Biochemist: The target is a WYL domain-containing protein from Bacillaceae: MKGLLENSKELKSKIMIYYIDTNNEVTQRIISVVEIKREHVIAYCHYRKQVRSFKFENILSCVPVKRRVGA

The starting design is an 88-residue minibinder: HISPKEKKKKIKILKEAIKWFDKQIKYYEKKGKLSKEEERAFRMAKKYFNFFKFLLKKFKAGDQDPIPHVNLQIDFYYKFRKEVEALQ

A model of the two together, with the target as the first chain:
Amino acid sequence: MKGLLENSKELKSKIMIYYIDTNNEVTQRIISVVEIKREHVIAYCHYRKQVRSFKFENILSCVPVKRRVGA
Amino acid sequence: HISPKEKKKKIKILKEAIKWFDKQIKYYEKKGKLSKEEERAFRMAKKYFNFFKFLLKKFKAGDQDPIPHVNLQIDFYYKFRKEVEALQ
Repeated sequence: MKGLLENSKELKSKIMIYYIDTNNEVTQRIISVVEIKREHVIAYCHYRKQVRSFKFENILSCVPVKRRVGA
Repeated sequence: HISPKEKKKKIKILKEAIKWFDKQIKYYEKKGKLSKEEERAFRMAKKYFNFFKFLLKKFKAGDQDPIPHVNLQIDFYYKFRKEVEALQ
């Protein structure tokens, strides 16, 4: 997980996560990592078009977004 | 992509995991005072119970997006189960 987050920060690339909120609702998010903290990541959420904080404990799964638009 | 036979196998494992997470939740609810490790296991069991149910629903519906997540979560389930059972 941390390796994918670091790569997203370095490359400014998109990753897909499943995140669980305080209401125990699982949502799929596409994020680009801005900053990695000790217990959470600060990331741009592409759906909300906002920078948000995501607790590592609540990131249930994380994979790269493989389908970039090709030139 | 995934063969129909491989998909059925993974669905079976996801269902097994969901039952096991539910069993852990009930075990820890009844236990009373929990250690730090047991509290973490209880929190994780509750989260992953919901997540595996969510994944199962999407995977059965034929969505392709969850396939990499399903593989990762099956690996997690086996490792986590070993850790939790060692606490007990």

Where do they meet?

Structural biologist: Binder helices 2 and 3 lie across target strands carrying Y18, I20, V26 and L60 through V63, a largely hydrophobic surface beside the target's polar, helical E57 and N58. All structures and binding outcomes here are computed predictions, not measurements.

Biochemist: I'll name substitutions on the binder and their contacts on the target, and call the best design so far the template. Take K47→V with L72→D. K47, on helix 2, touches I20, salt-bridges E57 and hydrogen-bonds N58; L72, on helix 3, grazes S61 through V63. Would this variant improve on the start?

Structural biologist: No, a predicted setback, with no reliable pose. Valine cannot make lysine's polar bonds, though the new aspartate could also be responsible.

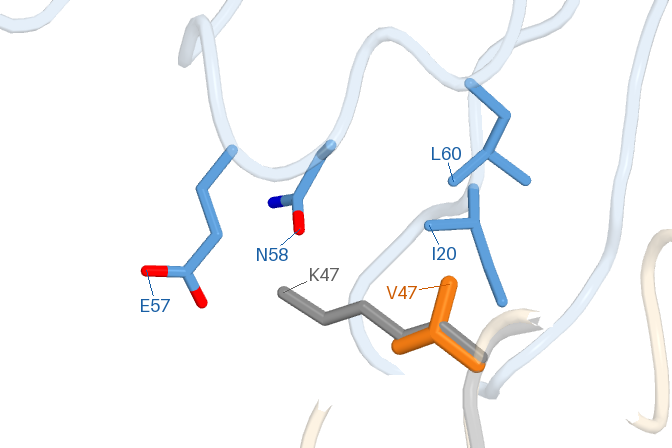
K47→V overlaid on the template's pose, with the old side chain gray, the new one orange, and target I20, E57, N58 and L60 blue. Dashes in these pictures mark polar contacts in a single prediction; the discussion ignores those that don't recur across predictions.

Biochemist: Consider N50→L with P66→V. N50 skims I20 and N24, and P66 skims Y18. Is this a weaker or stronger partner?

Structural biologist: Much stronger, the predictions suggest, and it becomes the template. L50 packs against target N24, while V66 still only skims Y18. Binder Q73 gains a hydrogen bond to S61, and binder L55 leaves Y18. Better packing or replacing a helix proline may explain it.

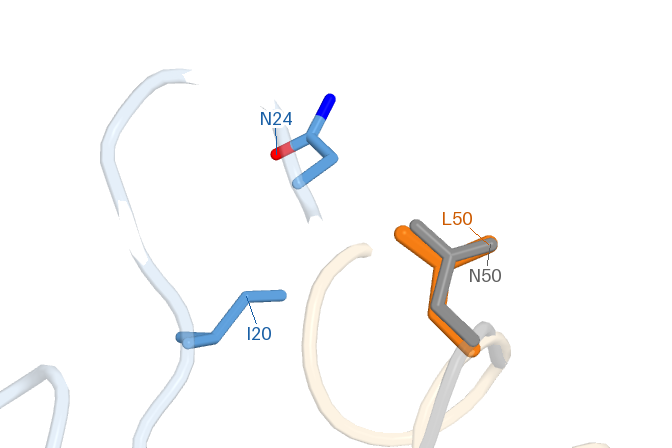
N50→L beside target I20 and N24.

Biochemist: R43 salt-bridges E57, V66 brushes Y18, and L72 brushes S61 through V63. How is binding affected by R43→N, V66→F and L72→W?

Structural biologist: Very negatively, as modelled, and no dependable pose emerges. Losing the charge pair or crowding the edge with rings could be the cause.

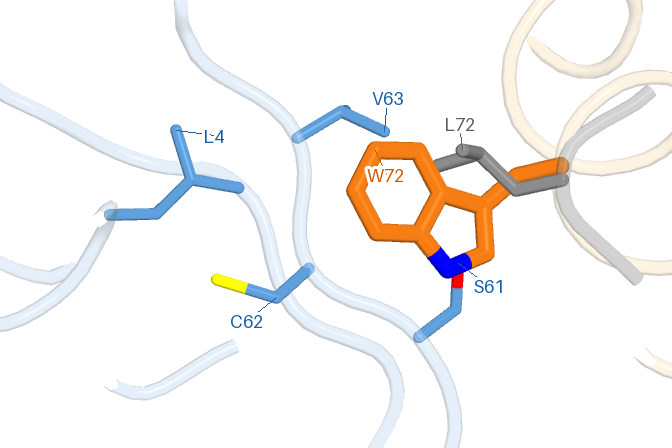
L72→W near target L4, S61, C62 and V63.

Biochemist: Y48 rests on L60 and hydrogen-bonds its backbone, while L72 remains peripheral. Is binding gained or reduced with Y48→F and L72→V?

Structural biologist: Predicted binding is reduced. F48 keeps the packing but lacks the bonding hydroxyl, and V72 grazes only V63. Either loss might matter.

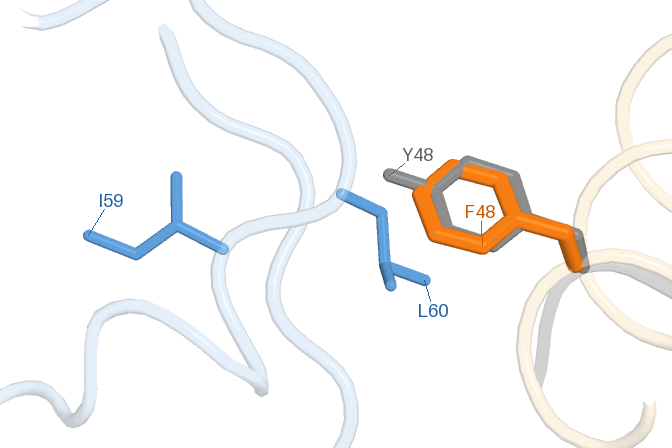
Y48→F beside target I59 and L60.

Biochemist: R43 pairs with E57, L50 meets N24, and V66 grazes Y18. In which direction do R43→K, L50→N and V66→P push binding?

Structural biologist: Sharply downward, by prediction. K43 has no stable partner, and N50 and P66 make only glancing contacts. Binder K47 trades its E57 salt bridge for a backbone bond, and Q73 loses its bond to L60, although binder L55 and D65 gain packing. Undoing the earlier helpful pair probably contributes.

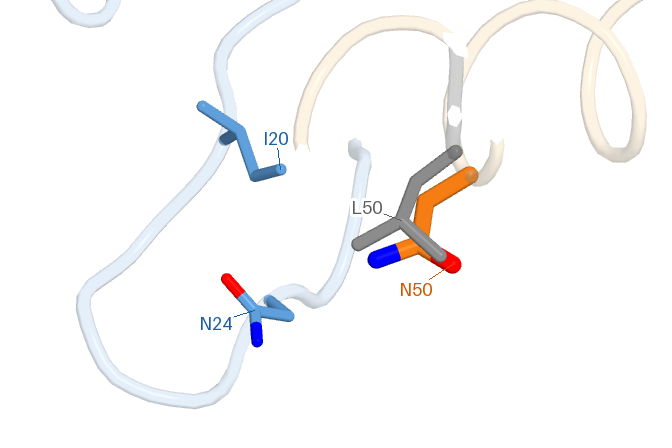
L50→N near target I20 and N24.

Biochemist: F54 covers Y18 and V26. H69 contacts M16, Y18 and V63 and hydrogen-bonds S61, while Q73 bonds to S61 and the L60 backbone. Is F54→I with H69→L and Q73→T an upgrade?

Structural biologist: No, a large computed downgrade. I54 keeps only V26, L69 keeps only Y18, T73 has no lasting contact, and binder F51 loses V26. Helix 3 seems to lose much of its grip.

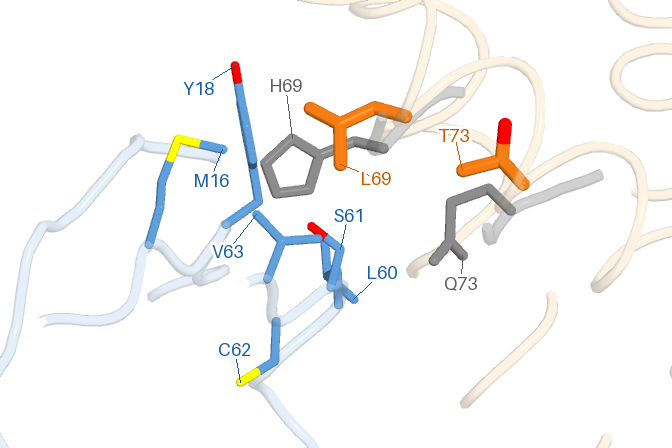
H69→L and Q73→T with target M16, Y18 and L60 through V63.

Biochemist: K47 engages I20, E57 and N58, L50 meets N24, and F51 sits among Y18, V26, L60 and S61. Would K47→E, L50→Y and F51→W improve the template?

Structural biologist: No, a major setback is predicted, without a trustworthy pose. Glutamate may repel target E57, and the larger rings may not fit.

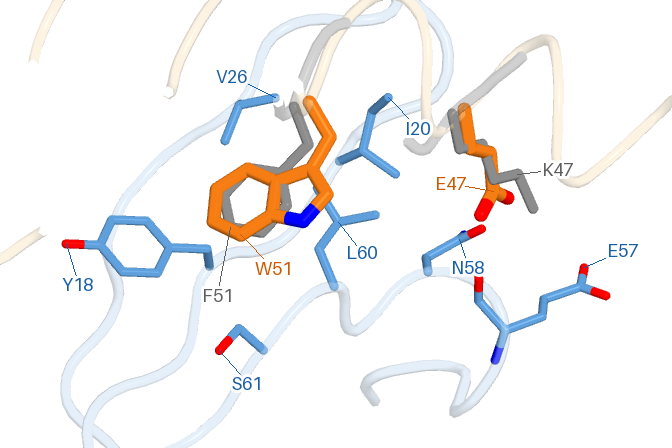
F51→W and K47→E amid target Y18, V26, E57, N58 and L60.

Biochemist: K47 bonds to E57 and N58, and H69 spans M16, Y18, S61 and V63. Do K47→R and H69→L make a weaker or stronger partner?

Structural biologist: Far weaker, it appears from the models. R47 preserves those bonds, but L69 reaches only Y18, and binder Q73 loses both hydrogen bonds. That points toward the leucine, though it isn't tested alone.

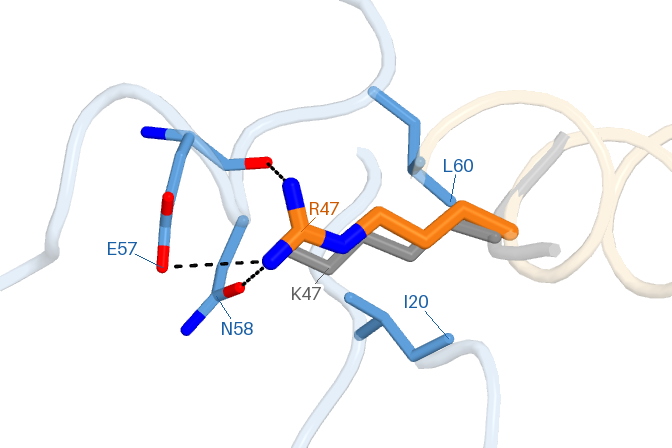
K47→R with target I20, E57, N58 and L60.

Biochemist: How is binding affected by K47→W, L50→T and V66→I? The old residues respectively bond to E57 and N58, lean on N24, and brush Y18.

Structural biologist: The predicted effect is strongly negative. W47 retains just the I20 contact, T50 and I66 find no steady partners, and binder F54 loses V26. Tryptophan's bulk presumably cannot replace the polar bonds.

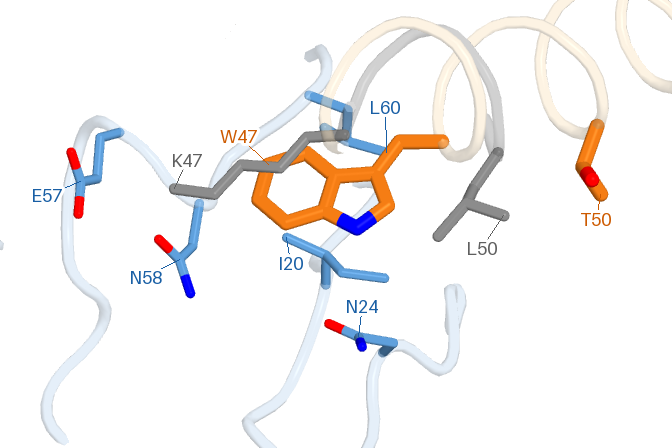
K47→W and L50→T near target I20, N24, E57 and N58.

Biochemist: R43 and K47 both pair with E57, and H69 lies against M16, Y18, S61 and V63. Is binding gained or reduced with R43→Y, K47→V and H69→F?

Structural biologist: Greatly reduced, as computed, with placement too uncertain to read contacts. Removing both positive charges beside target E57 is a plausible cause.

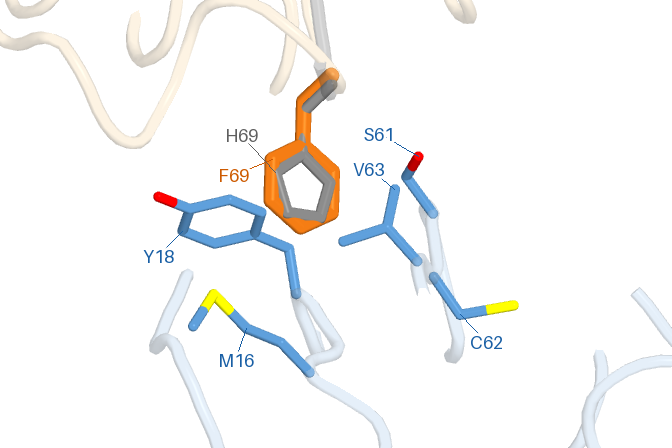
H69→F beside target M16, Y18 and S61 through V63.

Biochemist: Y48 holds L60, L50 touches N24, and F51 nestles among Y18, V26, L60 and S61. Which way do Y48→R, L50→R and F51→K push binding?

Structural biologist: Steeply downward in the predictions, and no pose is convincing. Burying charges against a mostly nonpolar surface is probably costly.

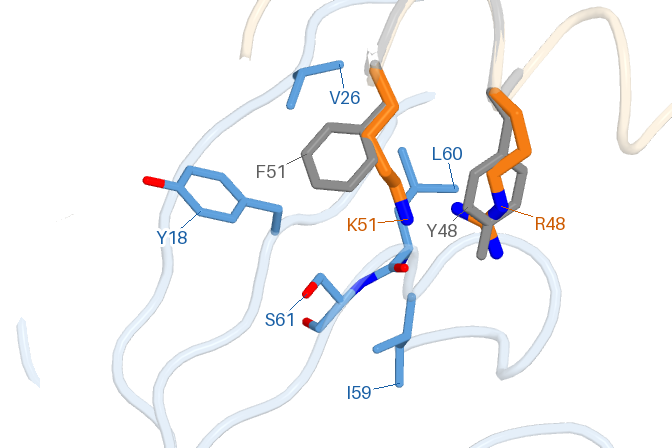
F51→K and Y48→R overlaid on the template's pose, near target Y18, V26 and L60.

Biochemist: K47 bonds to E57 and N58, F54 covers Y18 and V26, and Q73 bonds to L60 and S61. Is K47→R with F54→L and Q73→F an upgrade?

Structural biologist: No, a severe predicted downgrade, leaving the pose unresolved. Phenylalanine cannot supply glutamine's hydrogen bonds, which may contribute.

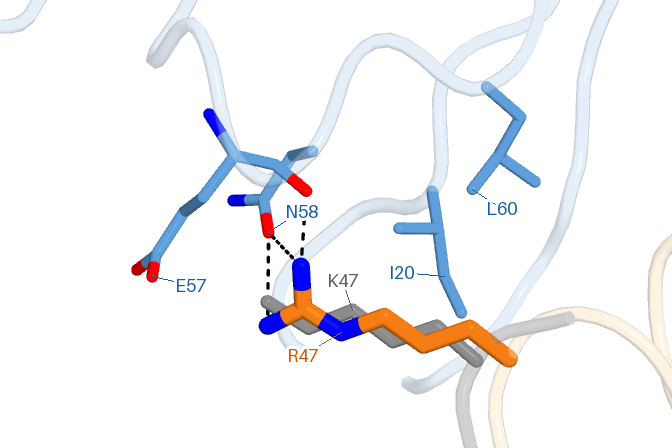
K47→R near target I20, E57, N58 and L60.

Biochemist: R43 and K47 share E57, while F51 occupies the patch around Y18 and L60. Would switching to R43→V, K47→Y and F51→V improve our binder?

Structural biologist: No, a large setback is expected, with no credible bound arrangement. Lost salt bridges and a much smaller residue at 51 could both hurt.

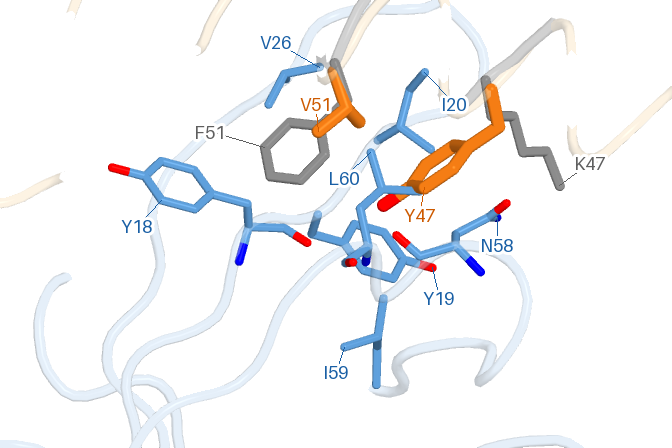
K47→Y and F51→V overlaid on the template's pose, near target Y18, I20, V26, N58 and L60.

Biochemist: R43 pairs with E57, F51 fills that same patch, and L72 skims S61 through V63. Is the R43→E, F51→L and L72→F variant weaker or stronger?

Structural biologist: Much weaker, by prediction. There are no reliable contacts to explain it, but glutamate facing target E57 suggests repulsion.

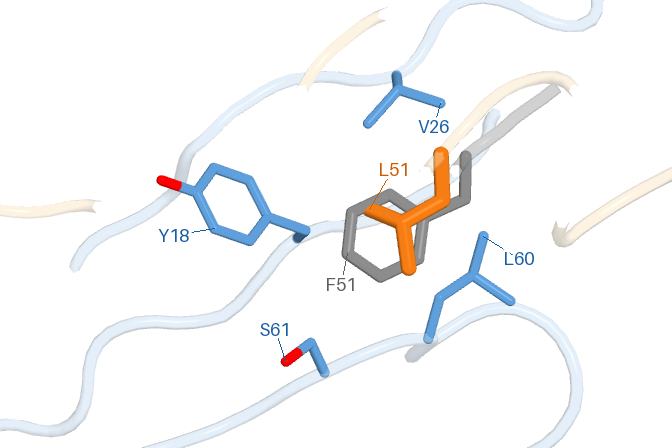
F51→L among target Y18, V26, L60 and S61.

Biochemist: Y48 packs against and bonds to L60, F54 covers Y18 and V26, and H69 bonds to S61 amid M16, Y18 and V63. How is binding affected by Y48→I, F54→L and H69→F?

Structural biologist: Positively, as modelled, making this the template. I48 merely grazes L60, L54 keeps both partners, and F69 gives up the hydrogen bond but adds C62 to its packing. Binder K47 gains a bond to the E57 backbone, while R43 loses its salt bridge, F51 loses V26, and Q73 loses its L60 bond. Broader hydrophobic coverage by F69 may outweigh those losses; if so, its earlier setback reflects the accompanying substitutions.

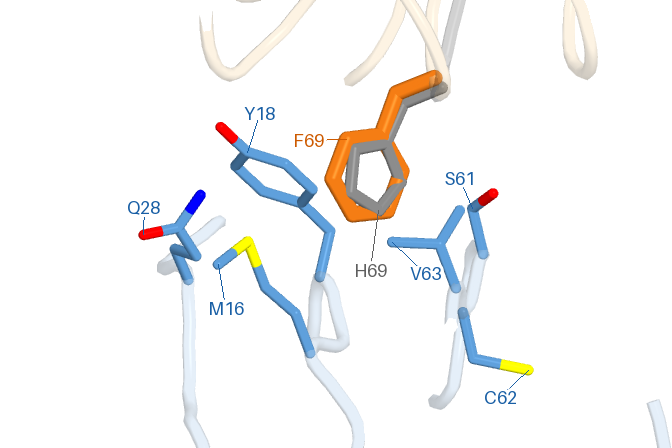
H69→F with target M16, Y18, Q28 and S61 through V63.

Biochemist: Now I48 grazes L60, F51 contacts Y18, L60 and S61, and L54 contacts Y18 and V26. Is I48→Y with F51→L and L54→V an upgrade?

Structural biologist: Yes, a predicted upgrade, and all three are kept. Y48 restores its L60 packing and backbone bond, L51 touches Y18 and L60, and V54 touches V26. Binder K47, L55 and F69 gain packing on L60, Y18 and I17, respectively. The restored tyrosine may help, and smaller side chains may let their neighbours settle closer.

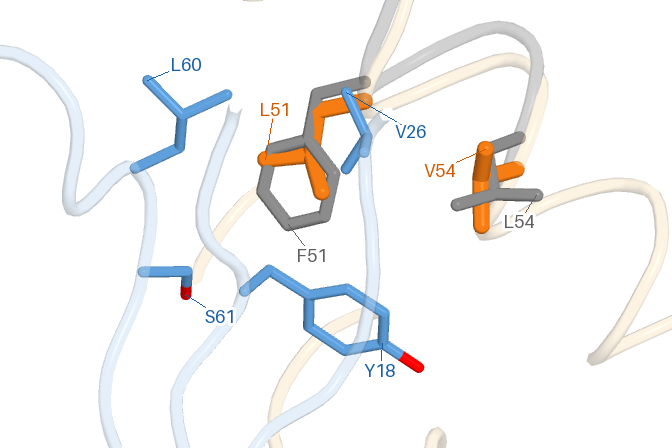
F51→L and L54→V beside target Y18, V26, L60 and S61.

Biochemist: Which design is best overall?

Structural biologist: That last variant, with a confidently modelled interface and far better predicted binding than the start. It carries N50→L, F51→L, F54→V, P66→V and H69→F: HISPKEKKKKIKILKEAIKWFDKQIKYYEKKGKLSKEEERAFRMAKKYFLLFKVLLKKFKAGDQDVIPFVNLQIDFYYKFRKEVEALQ

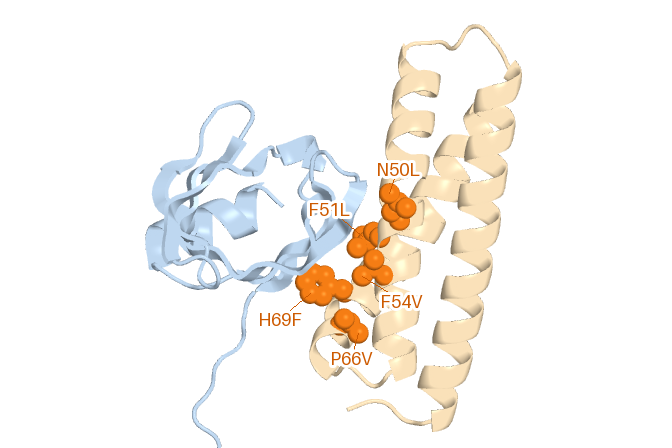
The final complex, with the target pale blue, the binder pale orange, and side chains that differ from the start as orange spheres.

Biochemist: So what does this target want from a binder?

Structural biologist: The predictions favor a hydrophobic face edged with hydrogen bonds. On helix 2, that means lysine at 47 for target E57 and N58, tyrosine at 48 for L60, and moderate aliphatic side chains at 50, 51, 54 and 55 over N24, L60, V26 and Y18. On helix 3, they favor phenylalanine at 69 across the strands, glutamine at 73 for S61, and valine at 66, at least alongside L50.

They disfavor variants with acids at 43 or 47, other replacements for K47, charges on the hydrophobic face, leucine at 69, or bulky rings at 72 and 73. Because the substitutions all come in groups, each single-position preference remains an inference.